A loop glutamate, hydrogen-bonded to the backbone of the bound nanobody, was the landmark of this site on the SUKH-4 immunity protein from Paenibacillus. Structures were generated by modelling, and effects on binding were predicted from them rather than measured.

Target: MISPREFRKKWDSEKNGKLINYSAEHLEKLPLSKEDRLFLSEAGLPASAPPYLEFKTVKNLYDQKNNNCKVKEEYLPIGTTGGGDYVYINTYNRNIIYLDNGNQNKEVFINSTINQLAECILLFSNMIDKAIDTNGEDAYLDNDIPLELITWITNEIKRADPKSLEEGAFWHTELKELINE

Starting nanobody: QVQLVESGGGLVQAGGSLRLSCAASGRTRRLYLMGWFRQAPGKEREIVGAITNGFGDTYYADSVRGRVTISRDYAQNTVYLQMNSLKPEDTAVYYCAAAARYVEGGVLRESDARYWGQGTQVTVSS

In silico complex, binder last:
């Protein structure tokens, strides 16, 4: 499991943007585990990351005029999936999930913890950089990703969070898309 | 390949309104930011505004603030530019553009735009 310090060190802020600054004071007021609170305060999350994830502080999410922030008590909003579906920490089990609004708000598993989410984001961003180095600036958008690199990212995400590759999970779906024409 | 196609341009009287559309096709879910630029005759191309793919946060240039609204339809992969209270100085070719990677502050700079539409003419008569 990647540490907050290791994630912050490996994240290329110049290429991918600065990590969101989460206030330790505000985090103390939230029903988060010690580990999740520490990850957010010492590292943070990127404002955006492929594939189509966006994140904000909890305060900013509640300041928006948006009824999607009010769901089950255990769901703490942290971002979106780019289709307008909100991403949550489930504060009862630390899982990262999104609710599929187009499918009766069915819960979709993303990652087991915030640490593993951050690691998978970093690995996926690195995969994209390697694809660009091999096949040019449009490699990711054109889905022109070498098979060896798809194998590499699949193995890395499996190592980081094997549950994230179960059928119907977010990362399983996204890695399957790399194989599609 | 991402392809962007603008529509909705035309001739309109000063004070009028016009809505431009930008239909995106291809792997559009991999875009971060979409927006609008415009280029008046003899001038440099300038940002009009932009919208993020996820939260739908918007940015507007000062020259159009309060007169334009950018919105999107996720199901149709379409971004709209609603322009109100049009002035003759709004006459330009309007371009849809998109960035695939992070852009600090959500401001779509010309250098950050990876994909461009062909443009649609807007003419505002006196």
């Amino acid at each position: 499991m990647i540490s907050p310090r290791e994630f912050r060190k490996k994240w290329d802020s110049e290429k991918n943007g600065k990590l969101i600054n989460y206030s330790a004071e505000h985090l103390e007021k939230l029903p988060l585990s010690k580990e999740d609170r520490l990850f957010l305060s010492e590292a943070g999350l990127p404002a955006s990351a492929p594939p189509y994830l966006e994140f904000k502080t909890v305060k900013n999410l509640y300041d928006q005029k948006n009824n999607n922030c009010k769901v089950k008590e255990e769901y703490l909003p942290i971002g979106t999936t780019g289709g307008g579906d909100y991403v949550y920490i489930n504060t009862y089990n630390r899982n990262i999930i999104y609710l599929d609004n187009g499918n009766q708000n069915k819960e979709v598993f993303i990652n087991s913890t915030i640490n593993q989410l951050a690691e998978c984001i970093l690995l996926f961003s690195n995969m994209i950089d390697k694809a660009i180095d091999t096949n040019g600036e449009d490699a990711y958008l054109d889905n022109d990703i070498p098979l060896e690199l798809i194998t590499w990212i699949t193995n890395e995400i499996k190592r980081a969070d094997p549950k994230s590759l179960e059928e119907g999970a977010f990362w399983h779906t996204e890695l399957k898309e790399l194989i599609n024409e | 390949q991402v392809q962007l196609v603008e529509s909705g341009g035309g001739l309109v009287q000063a004070g009028g309104s016009l809505r431009l559309s930008c239909a995106a096709s291809g792997r559009t879910r991999r875009l971060y930011l979409m927006g609008w630029f415009r280029q008046a005759p003899g001038k440099e191309r300038e940002i009009v505004g932009a919208i993020t793919n996820g939260f739908g946060d918007t940015y507007y240039a000062d020259s159009v603030r309060g007169r334009v609204t950018i919105s999107r339809d996720y199901a149709q992969n379409t971004v709209y530019l609603q322009m109100n209270s049009l002035k003759p100085e709004d006459t330009a070719v309007y371009y849809c553009a998109a960035a695939a990677r992070y852009v600090e502050g959500g401001v779509l700079r010309e250098s950050d735009a990876r994909y461009w539409g062909q443009g649609t003419q807007v003419t505002v008569s006196s």

Numbering ran sequentially along each chain. Mutated residues belonged to the nanobody, and each candidate was compared with the parent, the best design up to that point.

## Candidate 1: Arg30Tyr/Tyr102Ser

Arg30 in CDR1 hydrogen-bonded to target Asn143 and the Tyr140 backbone, while Tyr102 in CDR3 lay against target Asn16 and Gly17. Computed binding went down. Ser102 reached target Ser48 and Tyr30 lay against Tyr52, Tyr140 and Leu141, but the arginine's hydrogen bonds disappeared, a plausible cost.

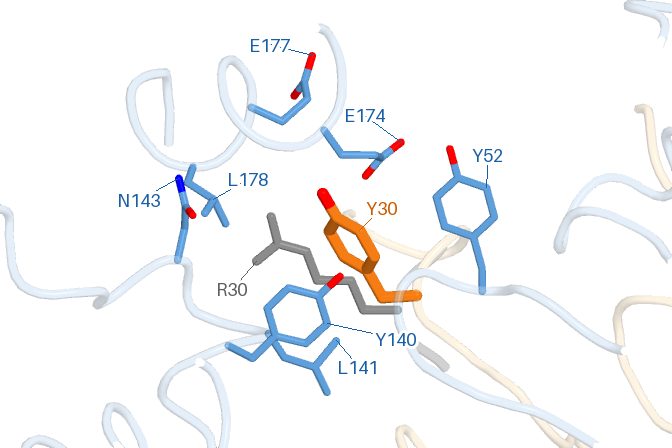
Arg30Tyr near target Tyr140 and Asn143, with the old side chain gray, the new one orange and target residues blue. Here and below, any dashes link polar atoms that lie close in one sampled model; the discussion ignores those that don't recur across predictions.

## Candidate 2: Arg29Trp/Tyr115Lys

Arg29 in CDR1 contacted target Tyr52 and formed a salt bridge with Glu174; Tyr115 in CDR3 touched target Leu141. Predicted binding improved, making this the parent. Trp29 rested on target Tyr52, and Lys115 kept the Leu141 contact while pairing with Asp142. Aromatic packing and charge complementarity may both have helped.

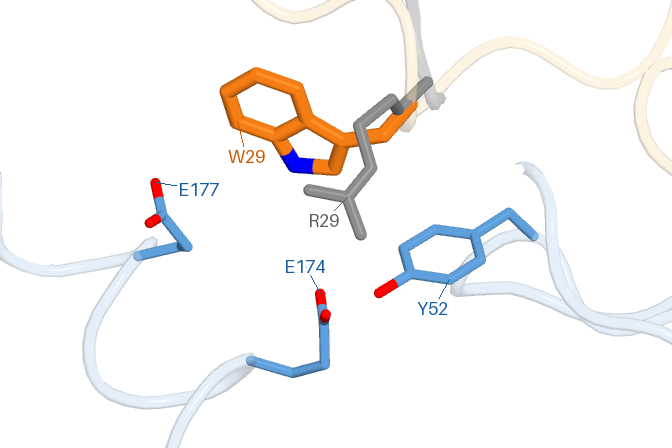
Arg29Trp beside target Tyr52 and Glu174.

## Candidate 3: Asn53Leu/Phe55Asp

In CDR2, Asn53 grazed target Glu54 and Gly82, whereas Phe55 nestled among target Glu54, Phe55, Lys56, Leu61, Gly79 and Thr80. The candidate ranked far lower. Leu53 met target Tyr52 and Asp55 paired with Lys56, but losing the ring's packing and placing a negative charge near Glu54 probably outweighed these gains.

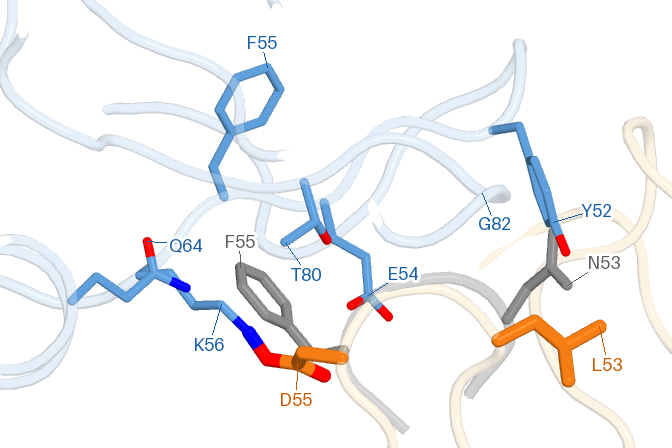
Asn53Leu/Phe55Asp near target Tyr52, Glu54 and Lys56.

## Candidate 4: Leu31Trp/Asn53Lys

Leu31 in CDR1 leaned on target Leu141, and Asn53 lay at the edge of contact. Predicted binding was reduced. Lys53 reached target Tyr52, Glu54 and Gly82, but Trp31 left Leu141 and the nanobody's Trp29 lost Tyr52, suggesting disturbed CDR1 packing.

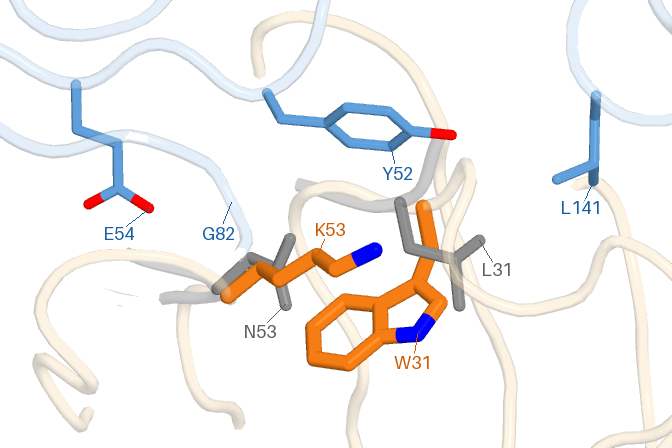
Leu31Trp/Asn53Lys with target Tyr52, Glu54 and Leu141.

## Candidate 5: Trp29Ser/Lys115Tyr

Trp29 covered target Tyr52, and Lys115 engaged target Leu141 and Asp142. Computed binding fell sharply. Both replacements scarcely reached those partners, and the nanobody's Arg101 lost its salt bridge to target Asp129. The drop probably reflected loosening in both CDR1 and CDR3.

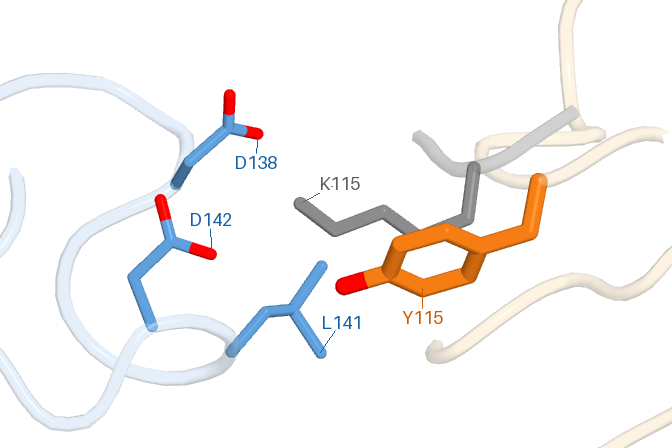
Lys115Tyr near target Leu141 and Asp142.

## Candidate 6: Asn53Tyr/Gly54Asn

Asn53 made little contact, while Gly54 in CDR2 hydrogen-bonded through its backbone to target Glu54. This pair ranked much lower. Tyr53 only brushed Glu54; Asn54 kept the backbone bond and added one to target Tyr52. The new contacts did not explain the decline, though the turn may have needed glycine's flexibility.

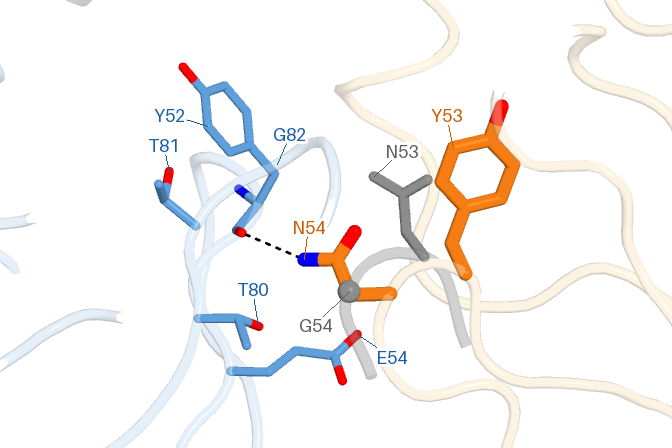
Asn53Tyr/Gly54Asn near target Tyr52 and Glu54.

## Candidate 7: Gly54Ala/Arg101Asn

Gly54 bonded to target Glu54, and Arg101 in CDR3 contacted target Asn16, Ser125, Ile128 and Asp129. Predicted binding was greatly reduced. The complex could not be modelled reliably, so crowding at position 54 and the lost charge at 101 remained only possible explanations.

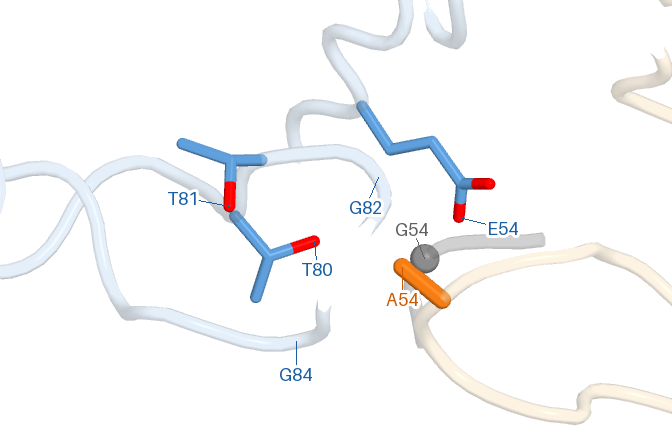
Gly54Ala near target Glu54, Thr80 and Gly82.

## Candidate 8: Arg27Asn/Gly54Trp

Arg27 in CDR1 touched target Asn143, while Gly54 sat against target Glu54. Computed binding went down steeply, and the placement of the nanobody was uncertain. Every candidate replacing Gly54 had fared poorly, suggesting little tolerance for a side chain there, although each carried a second mutation.

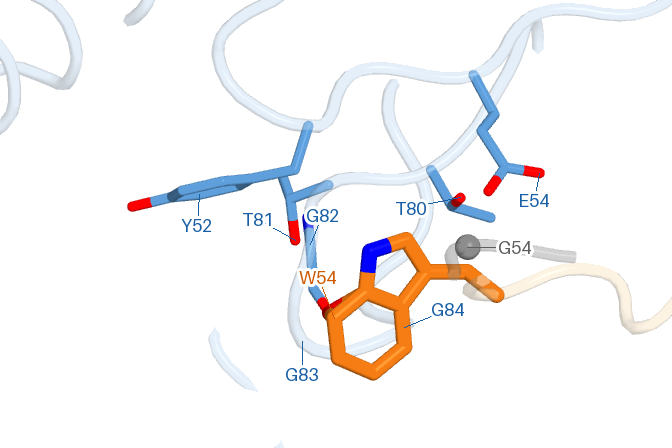
Gly54Trp near target Glu54, Gly82 and Gly83.

## Candidate 9: Arg27Tyr/Arg30Tyr

Both arginines contacted target Asn143, and Arg30 also bonded to the target's Tyr140 backbone. The candidate ranked well below the parent. Tyr27 gained a hydrogen bond to target Asn180 and Tyr30 a backbone bond to Tyr52. As in candidate 1, Arg30's hydrogen bonds vanished, suggesting that tyrosine could not replace its guanidinium donors.

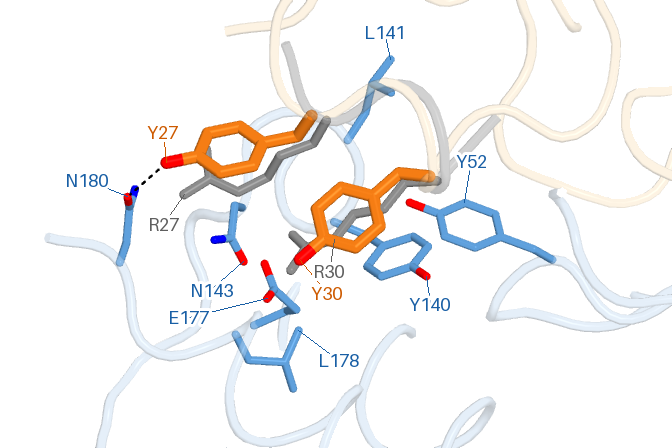
Arg27Tyr/Arg30Tyr near target Tyr140, Asn143 and Asn180.

## Candidate 10: Trp29Ser/Phe55Gly

Trp29 lay on target Tyr52, and the nanobody's Phe55 occupied the patch around target Leu61. Predicted binding was reduced. Ser29 still touched Tyr52, but Gly55 made almost no contact, and the nanobody's Asp57 lost its salt bridge to target Lys56. Removing both rings presumably left less surface buried.

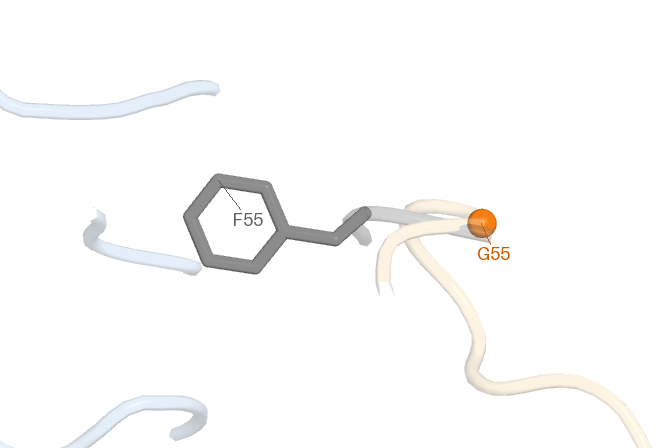
Phe55Gly, with the old binder overlaid on the new pose and no target residue near enough to draw.

## Candidate 11: Phe55Tyr/Tyr102Ser

The nanobody's Phe55 filled the same patch, and Tyr102 touched target Asn16 and Gly17. Computed binding dropped substantially. Tyr55 retained most contacts but lost target Phe55, while Ser102 hardly reached the target. Burying a hydroxyl may have been costly, but the contacts did not clearly account for so large a fall.

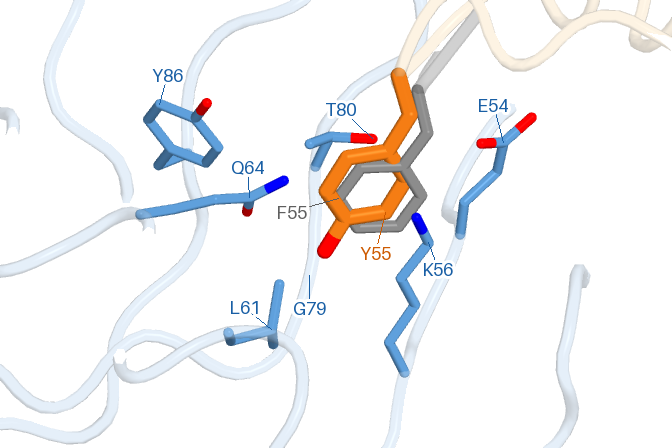
Phe55Tyr among target Lys56, Leu61 and Thr80.

## Candidate 12: Tyr32Met/Arg114Leu

Tyr32 in CDR1 skimmed target Glu54; Arg114 in CDR3 touched target Glu137 and Leu141 and paired with Asp138. The candidate ranked higher and became the parent. Met32 settled against target Tyr52 and Glu54, and Leu114 against Leu141. Better nonpolar packing may have offset the lost salt bridge.

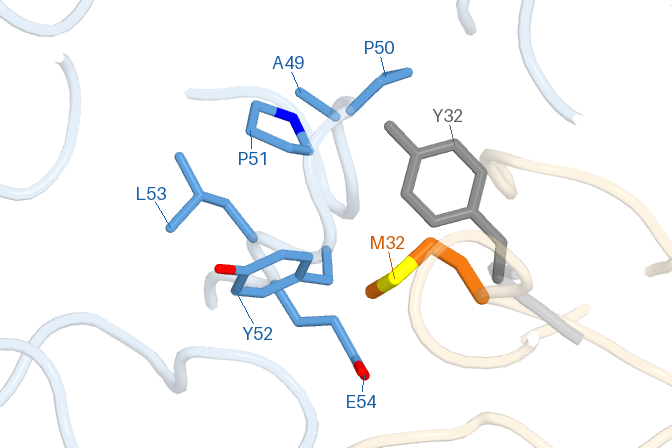
Tyr32Met beside target Tyr52 and Glu54.

## Candidate 13: Arg101Lys/Tyr102Asn

In this parent, Arg101 hydrogen-bonded to target Asn16, and Tyr102 contacted target Ala47, Ser48 and Glu54. Computed binding went up, and both mutations were carried forward. Lys101 kept Asn16 and restored the Asp129 salt bridge. Asn102 made little contact, but neighboring Val103 reached target Lys15, so CDR3 may have become better seated.

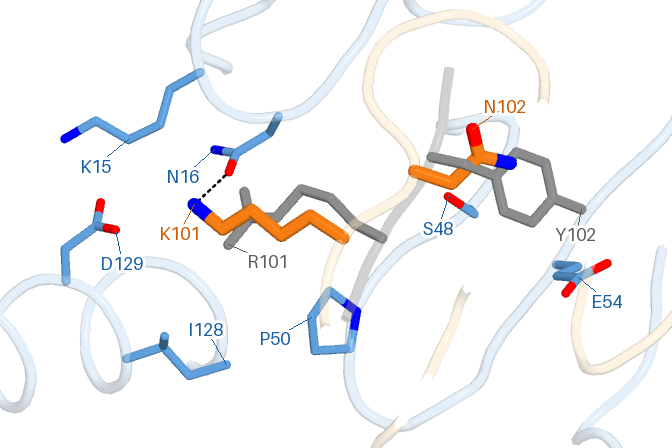
Arg101Lys/Tyr102Asn near target Asn16, Ser48 and Asp129.

## Candidate 14: Trp29Tyr/Asn102Thr

Trp29 rested on target Tyr52, whereas Asn102 only grazed target Asn16 and Ser48. Predicted binding was sharply reduced. Tyr29 kept Tyr52 and Thr102 hydrogen-bonded to Ser48, while the nanobody's Val103 lost target Lys15. These modest changes left the size of the drop unexplained.

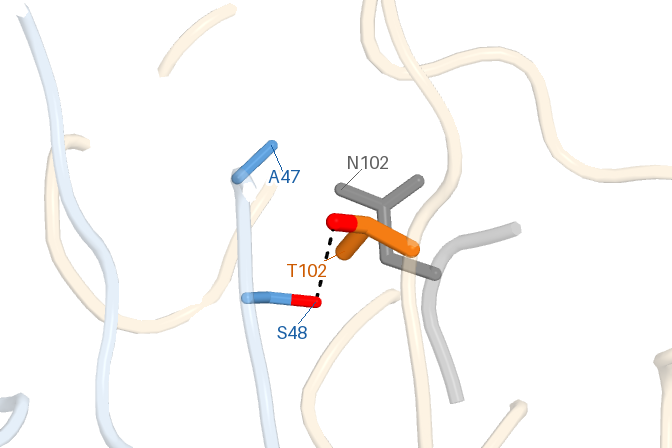
Asn102Thr beside target Ala47 and Ser48.

## Candidate 15: Val103Gln/Leu114Trp

In CDR3, Val103 touched target Lys15, and Leu114 lay against target Glu137 and Leu141. This candidate ranked far lower. Gln103 found no stable partner, and Trp114 spread over target Asp138, Leu141 and Asp142. The lost valine contact or a bulky ring beside acidic residues may have been responsible.

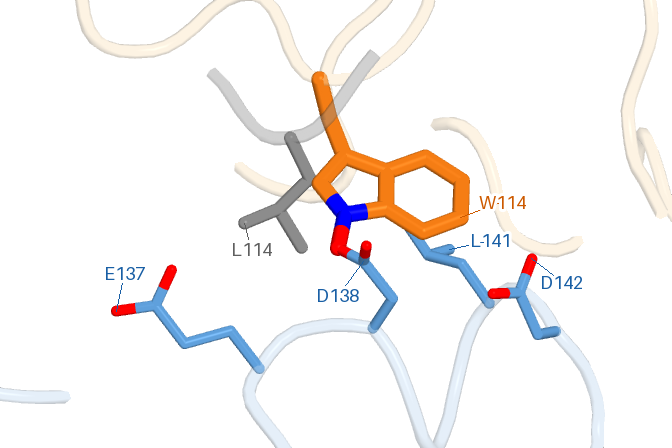
Leu114Trp among target Asp138, Leu141 and Asp142.

## What the predictions favored

Candidate 13 was the best design overall. It carried Arg29Trp/Tyr32Met/Arg101Lys/Tyr102Asn/Arg114Leu/Tyr115Lys and ranked far above the start, with a confidently predicted interface.

Final nanobody: QVQLVESGGGLVQAGGSLRLSCAASGRTWRLMLMGWFRQAPGKEREIVGAITNGFGDTYYADSVRGRVTISRDYAQNTVYLQMNSLKPEDTAVYYCAAAAKNVEGGVLRESDALKWGQGTQVTVSS

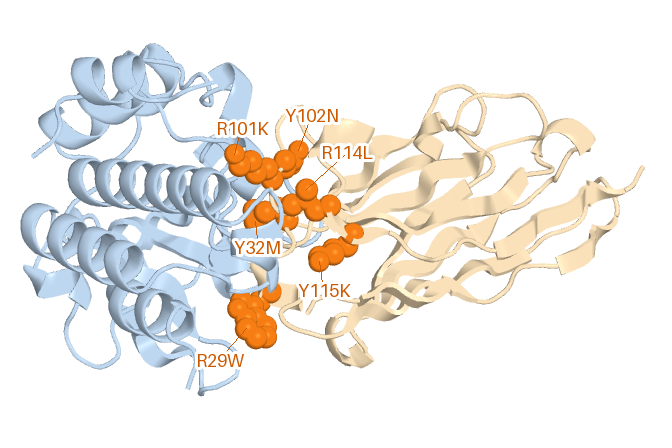
The final complex, with the target pale blue, the nanobody pale orange and side chains differing from the start as orange spheres.

Because mutations came in pairs, preferences at single positions were inferences. In CDR2, the predictions favored Gly54 with its backbone bond to target Glu54, and Phe55 against the patch around target Leu61. Target Tyr52 was best served by large nonpolar side chains, Trp29 and Met32, and target Leu141 by aliphatic ones, Leu31 and Leu114. Positive side chains were favored where they had specific partners: Arg30 at target Tyr140 and Asn143, Lys101 at Asp129, and Lys115 at Asp142.

The predictions argued against any side chain at nanobody position 54, aspartate, glycine or tyrosine at 55, tyrosine at 30, smaller residues at 29, and tryptophan at 31 or 114. Added hydrogen bonds or salt bridges did not reliably compensate for disturbing the contacts that carried the interface.